Side-chain swaps in an antibody Fv modelled against a DNA-binding protein

The site on this DNA-binding protein posed a problem of mixed chemistry. A helix bearing tyrosines and basic residues ran into a loop where acidic, basic and nonpolar side chains lay close together, so a binder had to accommodate both charges as well as hydrophobic surface. All structures and outcomes below were model predictions, and none was measured experimentally.

Target sequence: MDSVMQQFSDWLKGTIKETLNKLLEIERDDGYNELMNATETCKFLGVDYSTFQKYRYSDDFPKELPAKRWSKRAIKKWLENQI

Starting Fv: VH: QVQLVQSGAEVKKPGSSVKVSCKASGYTFTRYDIHWVRQAPGQGLEWIGYILPAYDYTEYNQKFKDKATITADESTNTAYMELSSLRSEDTAVYYCAREGPGLAYWGQGTLVTVSS VL: DIQMTQSPSTLSASVGDRVTITCSASSSVKIVHWYQQKPGKAPKLLIYTTDDLQSGVPARFSGSGSGTEFTLTISSLQPDDFATYYCHQDFSLPETFGQGTKVEVK

In silico complex, binder last:
């Protein structure tokens, strides 16, 4: 029975998981949720609602998710492709 | 090139059900909402609800939540709306429409007539 | 629910007239869309996001407005424009249409 090996493996996995959680918290600390509604997305992009509606139907804009939500990560990636 | 083709007219008795189909072509079916809108004879337009096919996600006008069931089949690029417990006041033309922006593309409509 | 109230309900006009249809929302909706419908036909999108012309729609159609008050204008009515017109809001659920404005021959 490899209980000593299992104990070390579990400790290492826990330490890695804790480090990743801290990094994810830093990434989320820009004041925006990962899933944004239309109003939040407008504010994040710095555009009015009419302009947002034109963006969201272009072929390269991030896909709409359930309940009219958009991924912040996908929006950031889309913005990188615009510059 | 975007096209929505609906199933044919139906004549139904009160208390029965009907399932209207809306076959989509000319675009990526899973990327856009499909809406359903009804128009009773001589009346205006009423929004029923929509489906986002990629997730089987629906939203309904509360007025129709116990009347209509909206579904989609990605393998056939077809949306469906089932109306249950039909009454004479459910007699209307039922349209499917694709969003983007507004309701940009419409099916030809399906007349559902409910009579004894 | 946001009610969309169109004015007038019926409008008699002649070819060449300037036609203005208004749409009043019971609370702010940001933008509206406008549709034309002829008897026995599905509605056709004319204007989206308040003031943008759909592809293939003649330039005599225009839209304006904000908040709760929106207008559709036909600068010089043509024979093809006798139809019923609807405004539509999709900002708040449930989505709602105006009751319609029938434009008919004077």

The prefixes H: and L: mark the binder's heavy and light chains, and unprefixed residues belong to the target. Numbering is sequential along each chain.

(1) The first mutant was H:E99N + L:I31L + L:D90E. In CDR-H3, H:E99 had formed salt bridges with target R56 and K68 and a hydrogen bond with Y57, while lying near the like-charged E64. L:I31 had rested against Y49 and S50, and L:D90 had grazed Y49 and Q53. With these swaps, predicted binding came out about equal to that of the starting design, which was retained. H:N99 kept the Y57 contacts but neither salt bridge, L:L31 kept its partners, and L:E90 hydrogen-bonded to Q53. Relief of repulsion and the new bond may have offset the lost bridges.

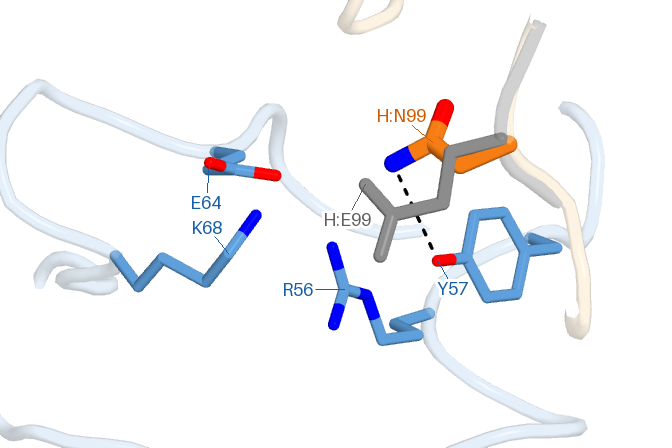
H:E99N near target R56, Y57, E64 and K68, with the old binder laid onto the new pose (old side chain gray, new orange, target residues blue). In every panel, a dashed line is a polar contact in that particular model; a bond that most other predictions lack is treated as absent in the text.

(2) H:D33I + H:Y50I + L:K30L replaced a salt bridge to target K68, an aromatic contact with that lysine, and a contact with Y49, respectively. Placed in the starting design, these swaps shifted predicted binding very unfavorably and were dropped. The complex could not be modelled reliably, so no new contacts could be assigned. Facing K68 with aliphatic side chains was one possible cause.

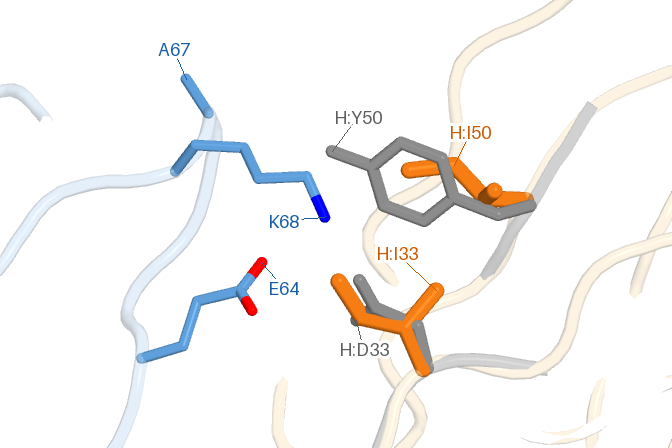
H:D33I + H:Y50I near target E64, A67 and K68, with the mutant laid onto the earlier design's pose.

(3) In H:D33H + L:L93D, the first swap removed the CDR-H1 aspartate that had paired with target K68 but sat close to E64. L:L93, in CDR-L3, had made no consistent contact. Carrying both swaps, the binder formed a stronger predicted interaction and became the best design so far. H:H33 hydrogen-bonded to E64 and lay against E64 and K68, while L:D93 formed a salt bridge with K68. H:E99 lost its own bridge to K68, and H:L52 loosened from E64 and L65. Together, the swaps probably eased repulsion at E64 while still supplying K68 with a countercharge.

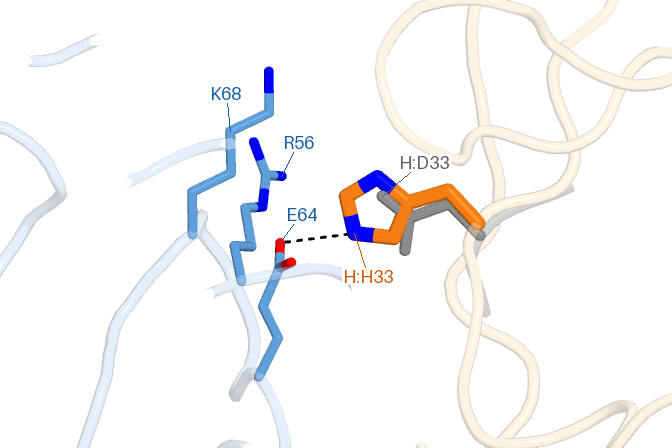
H:D33H with target R56, E64 and K68.

(4) H:Y32R + H:L52N + H:P101L altered all three heavy-chain CDRs. H:Y32 and H:P101 had both leaned on target Y57, whereas H:L52 had only skimmed E64, L65 and P66. This mutant was predicted to bind better, and its swaps were carried forward. H:R32 stayed against Y57 and hydrogen-bonded to its backbone, H:N52 bonded to the P66 backbone, and H:L101 spanned Q53, K54 and Y57. The added backbone bonds and wider coverage of the helix plausibly outweighed the loss of H:H33 packing against E64 and K68, although no swap was isolated.

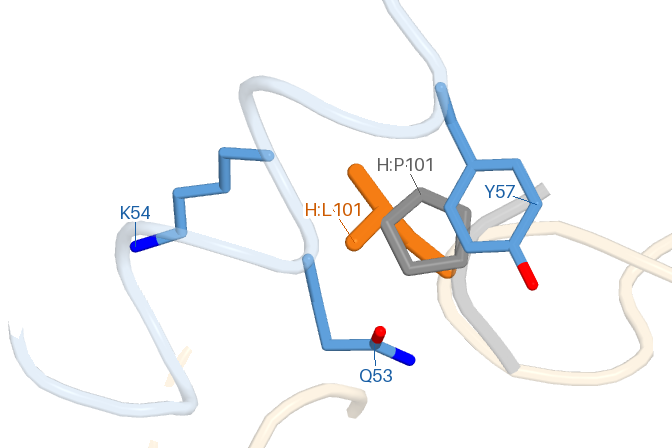
H:P101L with target Q53, K54 and Y57.

(5) H:G100R + L:F91L changed a CDR-H3 glycine that had scarcely reached target Y57 and a CDR-L3 ring that had lain against Y49. The pair greatly weakened the predicted interaction and was not kept. H:R100 contacted Y57 and L:L91 still met Y49, so the contacts did not explain the loss.

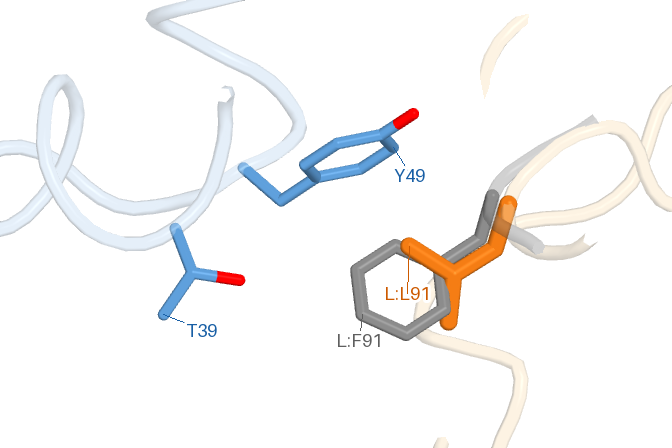
L:F91L with target T39 and Y49.

(6) L:E95W exchanged a CDR-L3 glutamate that had formed a salt bridge with target K68. Put simply, the swap made the binder hold the target more tightly in the prediction, and it joined the best design so far. The tryptophan itself only brushed K68. Elsewhere, H:H33 traded its hydrogen bond with E64 for packing, and H:N52 gained a bond to the E64 backbone. Because L:D93 already paired with K68, a second acid may have been dispensable, and the benefit may have arisen indirectly through the heavy chain.

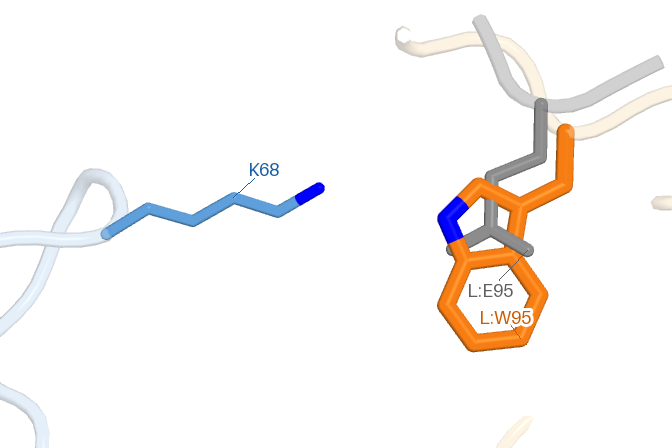
L:E95W with target K68.

(7) H:Y55R + H:Y57P replaced two CDR-H2 tyrosines that between them had covered target L65, P66 and A67. With these swaps, computed binding came out weaker than for the best design so far, and the tyrosines stayed. Neither new residue held a stable contact, and H:H33 and H:N52 lost their interactions with E64. Uncovering this nonpolar stretch probably contributed, and proline may also have distorted the CDR.

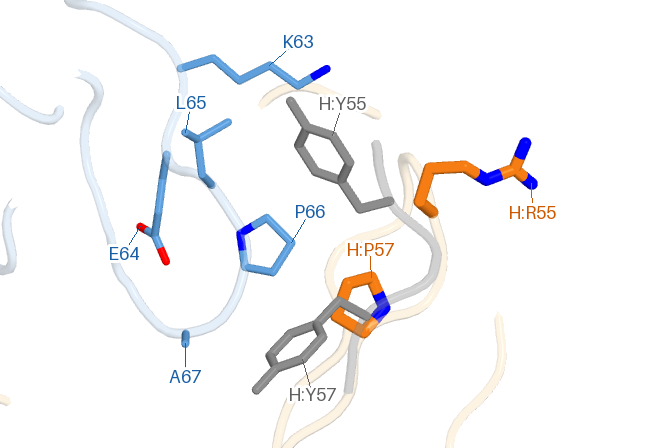
H:Y55R + H:Y57P along target residues K63 to A67.

(8) H:G100P alone replaced the glycine at the edge of target Y57. Placed in the best design so far, it caused a large unfavorable shift in predicted binding and was discarded. Proline made contact with Y57, but neighboring H:E99 lost its salt bridge to R56 and no longer lay near E64. This suggested that restricting the backbone had rearranged CDR-H3.

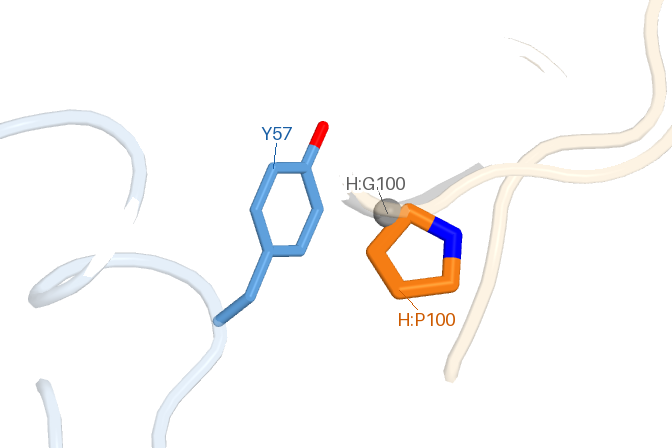
H:G100P with target Y57.

(9) The next mutant was H:A54G + H:E99V + L:T49A. H:E99 had paired with target R56 and hydrogen-bonded to Y57. The others had made only marginal contacts, H:A54 with K63 and L:T49 with S50 and K54. Carrying these swaps, the binder formed a weaker predicted interaction, and none was kept. H:V99 lay against Y57 without either polar bond, H:G54 had no lasting contact, and L:A49 grazed S50. Asparagine in mutant 1 had also lacked the salt bridge but preserved the Y57 hydrogen bond, so losing that bond may have mattered, though the accompanying swaps prevented a firm assignment.

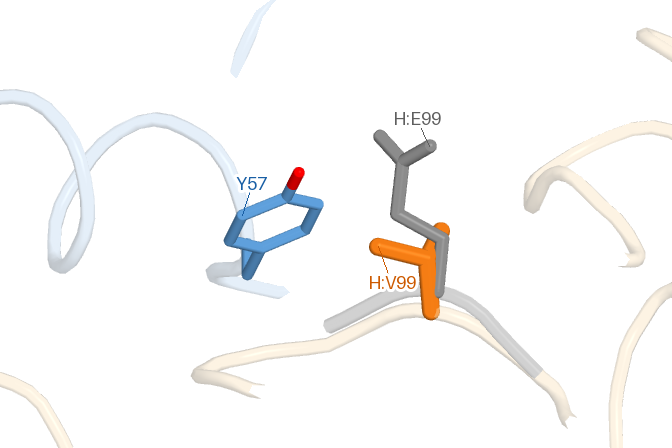
H:E99V with target Y57, the old binder laid onto the new pose.

(10) H:Y57E + H:G100M + H:L101M changed the tyrosine over target P66 and A67, the glycine near target Y57, and the leucine across Q53, K54 and Y57. This mutant was predicted to bind far worse and was set aside. H:E57 still met P66 and bonded to the A67 backbone, H:M100 contacted Y57, and H:M101 kept the leucine's partners. At E64, H:N52 lost its backbone bond and H:H33 reverted from packing to hydrogen bonding. Given mutant 8, removal of the glycine was a plausible contributor.

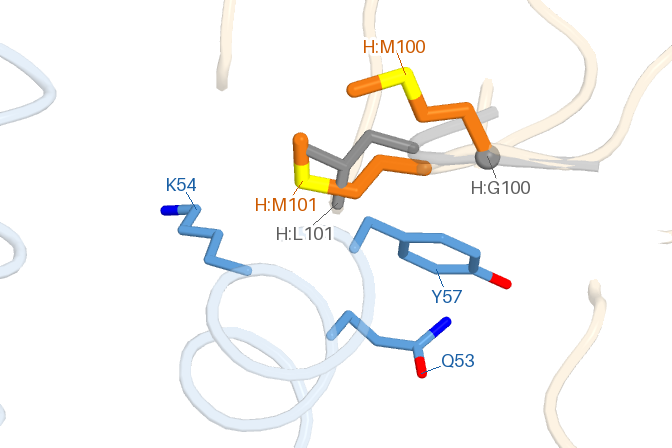
H:G100M + H:L101M with target Q53, K54 and Y57, the old binder laid onto the new pose.

(11) H:G100W put the largest side chain where glycine had lightly touched target Y57. The swap sharply weakened the modelled interaction, and glycine was retained. Tryptophan lay against Y57 and L:D90 gained a hydrogen bond to Q53, so lost contacts were not the explanation. The position more likely required glycine's small size or backbone freedom.

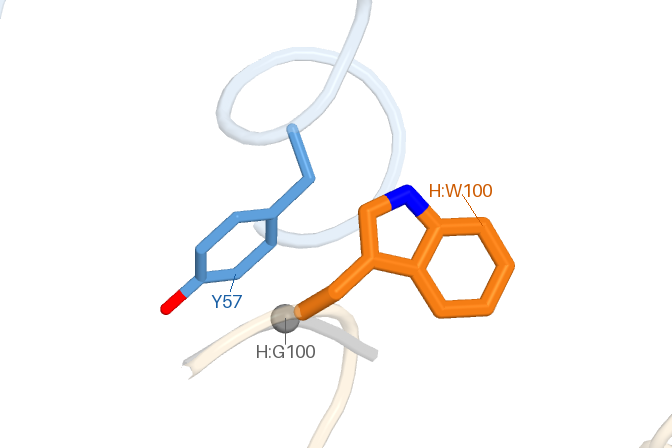
H:G100W with target Y57.

(12) H:R32Y + H:Y57F + L:I31D altered the arginine bonded to the backbone of target Y57, the ring over P66 and A67, and the CDR-L1 isoleucine against Y49 and S50. In short, the binder was predicted to hold the target much less tightly, and the swaps were rejected. H:F57 preserved its packing, but H:Y32 only skimmed Y57 and D59, and L:D31 exchanged its packing for a hydrogen bond to S50. The loss therefore seemed more likely to stem from H:R32Y, L:I31D or both.

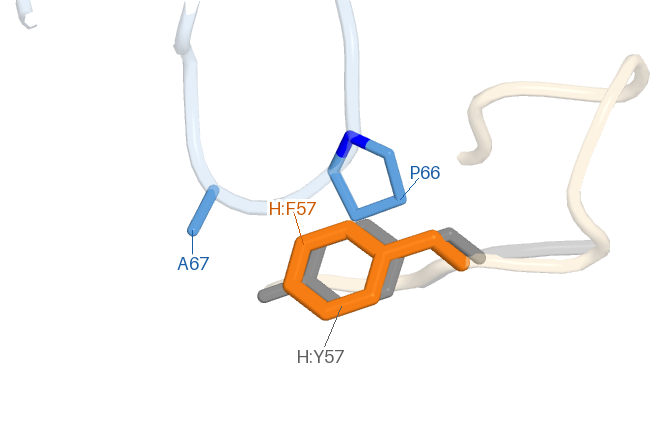
H:Y57F with target P66 and A67.

(13) L:T49I enlarged a CDR-L2 residue that had just reached target S50 and K54. With this swap, predicted binding came out about level with the best design so far, which remained unchanged. The isoleucine settled against both residues, while L:I31 lost its contact with S50. Packing appeared to have been redistributed with little net gain.

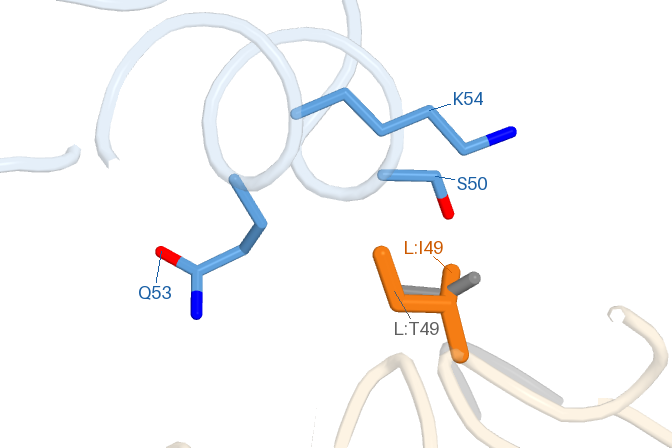
L:T49I with target S50, Q53 and K54.

(14) H:G100Y introduced a phenol ring at the glycine bordering target Y57. Placed in the best design so far, it shifted computed binding unfavorably and was not adopted. The ring met Y57, and L:D90 gained hydrogen bonds to Y49 and Q53. These may have softened a penalty that was smaller than with proline or tryptophan, but added contact again seemed unable to compensate for losing glycine.

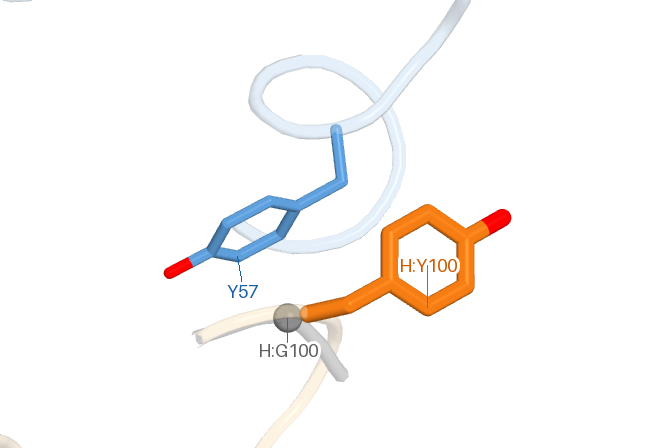
H:G100Y with target Y57.

(15) L:I31L, now on its own, moved the branch point of the side chain lying against target Y49 and S50. Carrying it, the binder formed a predicted interaction that roughly matched that of the best design so far, and isoleucine stayed. Leucine touched the same residues, suggesting that either aliphatic shape suited this patch.

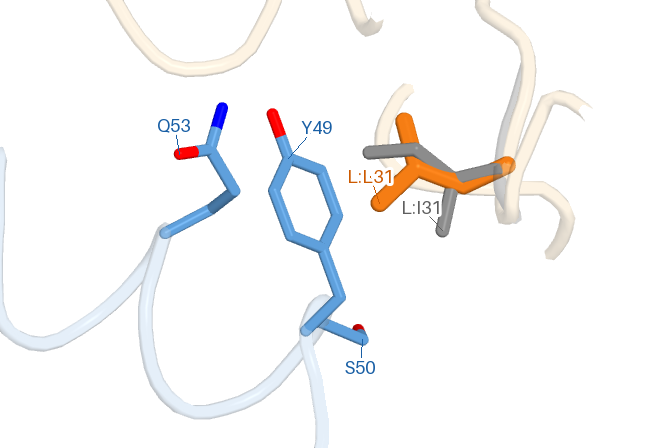
L:I31L with target Y49, S50 and Q53.

(16) H:R32N + H:Y55M + H:L101F replaced the arginine at target Y57, the tyrosine over L65 and P66, and the leucine along Q53, K54 and Y57. This mutant was expected to bind far worse and was discarded. H:N32 made no stable contact, H:M55 kept the tyrosine's partners, and H:F101 no longer covered Q53. Backbone bonds from H:R31 to D59 and from H:N52 to E64 also disappeared. A weakened hold on the target backbone was a likely cause, although no single swap could be blamed.

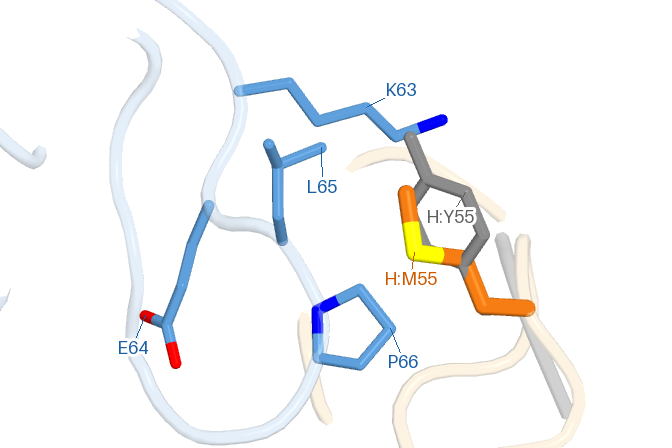
H:Y55M with target K63, E64, L65 and P66.

The best design overall was mutant 6, which carried H:Y32R + H:D33H + H:L52N + H:P101L + L:L93D + L:E95W. It was predicted to bind far better than the start, and its interface was modelled with confidence.

Final Fv: VH: QVQLVQSGAEVKKPGSSVKVSCKASGYTFTRRHIHWVRQAPGQGLEWIGYINPAYDYTEYNQKFKDKATITADESTNTAYMELSSLRSEDTAVYYCAREGLGLAYWGQGTLVTVSS VL: DIQMTQSPSTLSASVGDRVTITCSASSSVKIVHWYQQKPGKAPKLLIYTTDDLQSGVPARFSGSGSGTEFTLTISSLQPDDFATYYCHQDFSDPWTFGQGTKVEVK

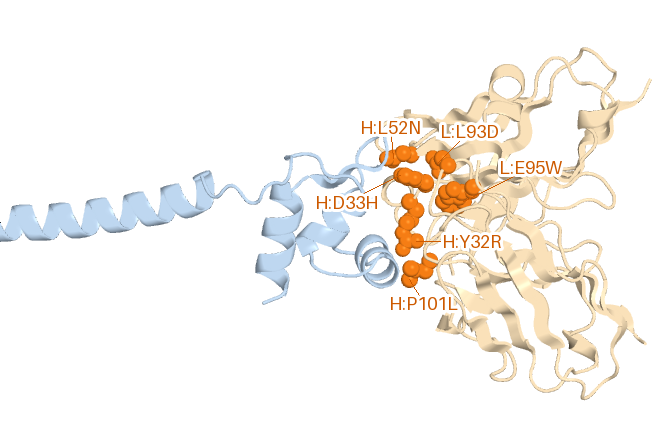
The whole final complex, with the target pale blue, the binder pale orange and side chains that differ from the start as orange spheres.

Along the target helix, the predictions favored hydrophobic coverage by H:L101 across Q53, K54 and Y57, and by L:F91 and isoleucine or leucine at L:31 beside Y49. The preferred design paired basic residues with acids: L:D52 with K54, H:E99 with R56 and L:D93 with K68. From Y57 into the loop, it used hydrogen-bonding side chains at H:R31, H:R32 and H:N52 to engage the backbone, histidine at H:33 beside E64, and aromatic rings at H:55 and H:57 over L65 to A67. Most of these assignments rested on combined swaps or on contacts alone. Single swaps supported tryptophan over glutamate at L:95 and, most consistently, glycine at H:100. The predictions disfavored replacing that glycine, as well as combinations that removed H:R32, stripped the CDR-H2 rings or put an acid at L:31.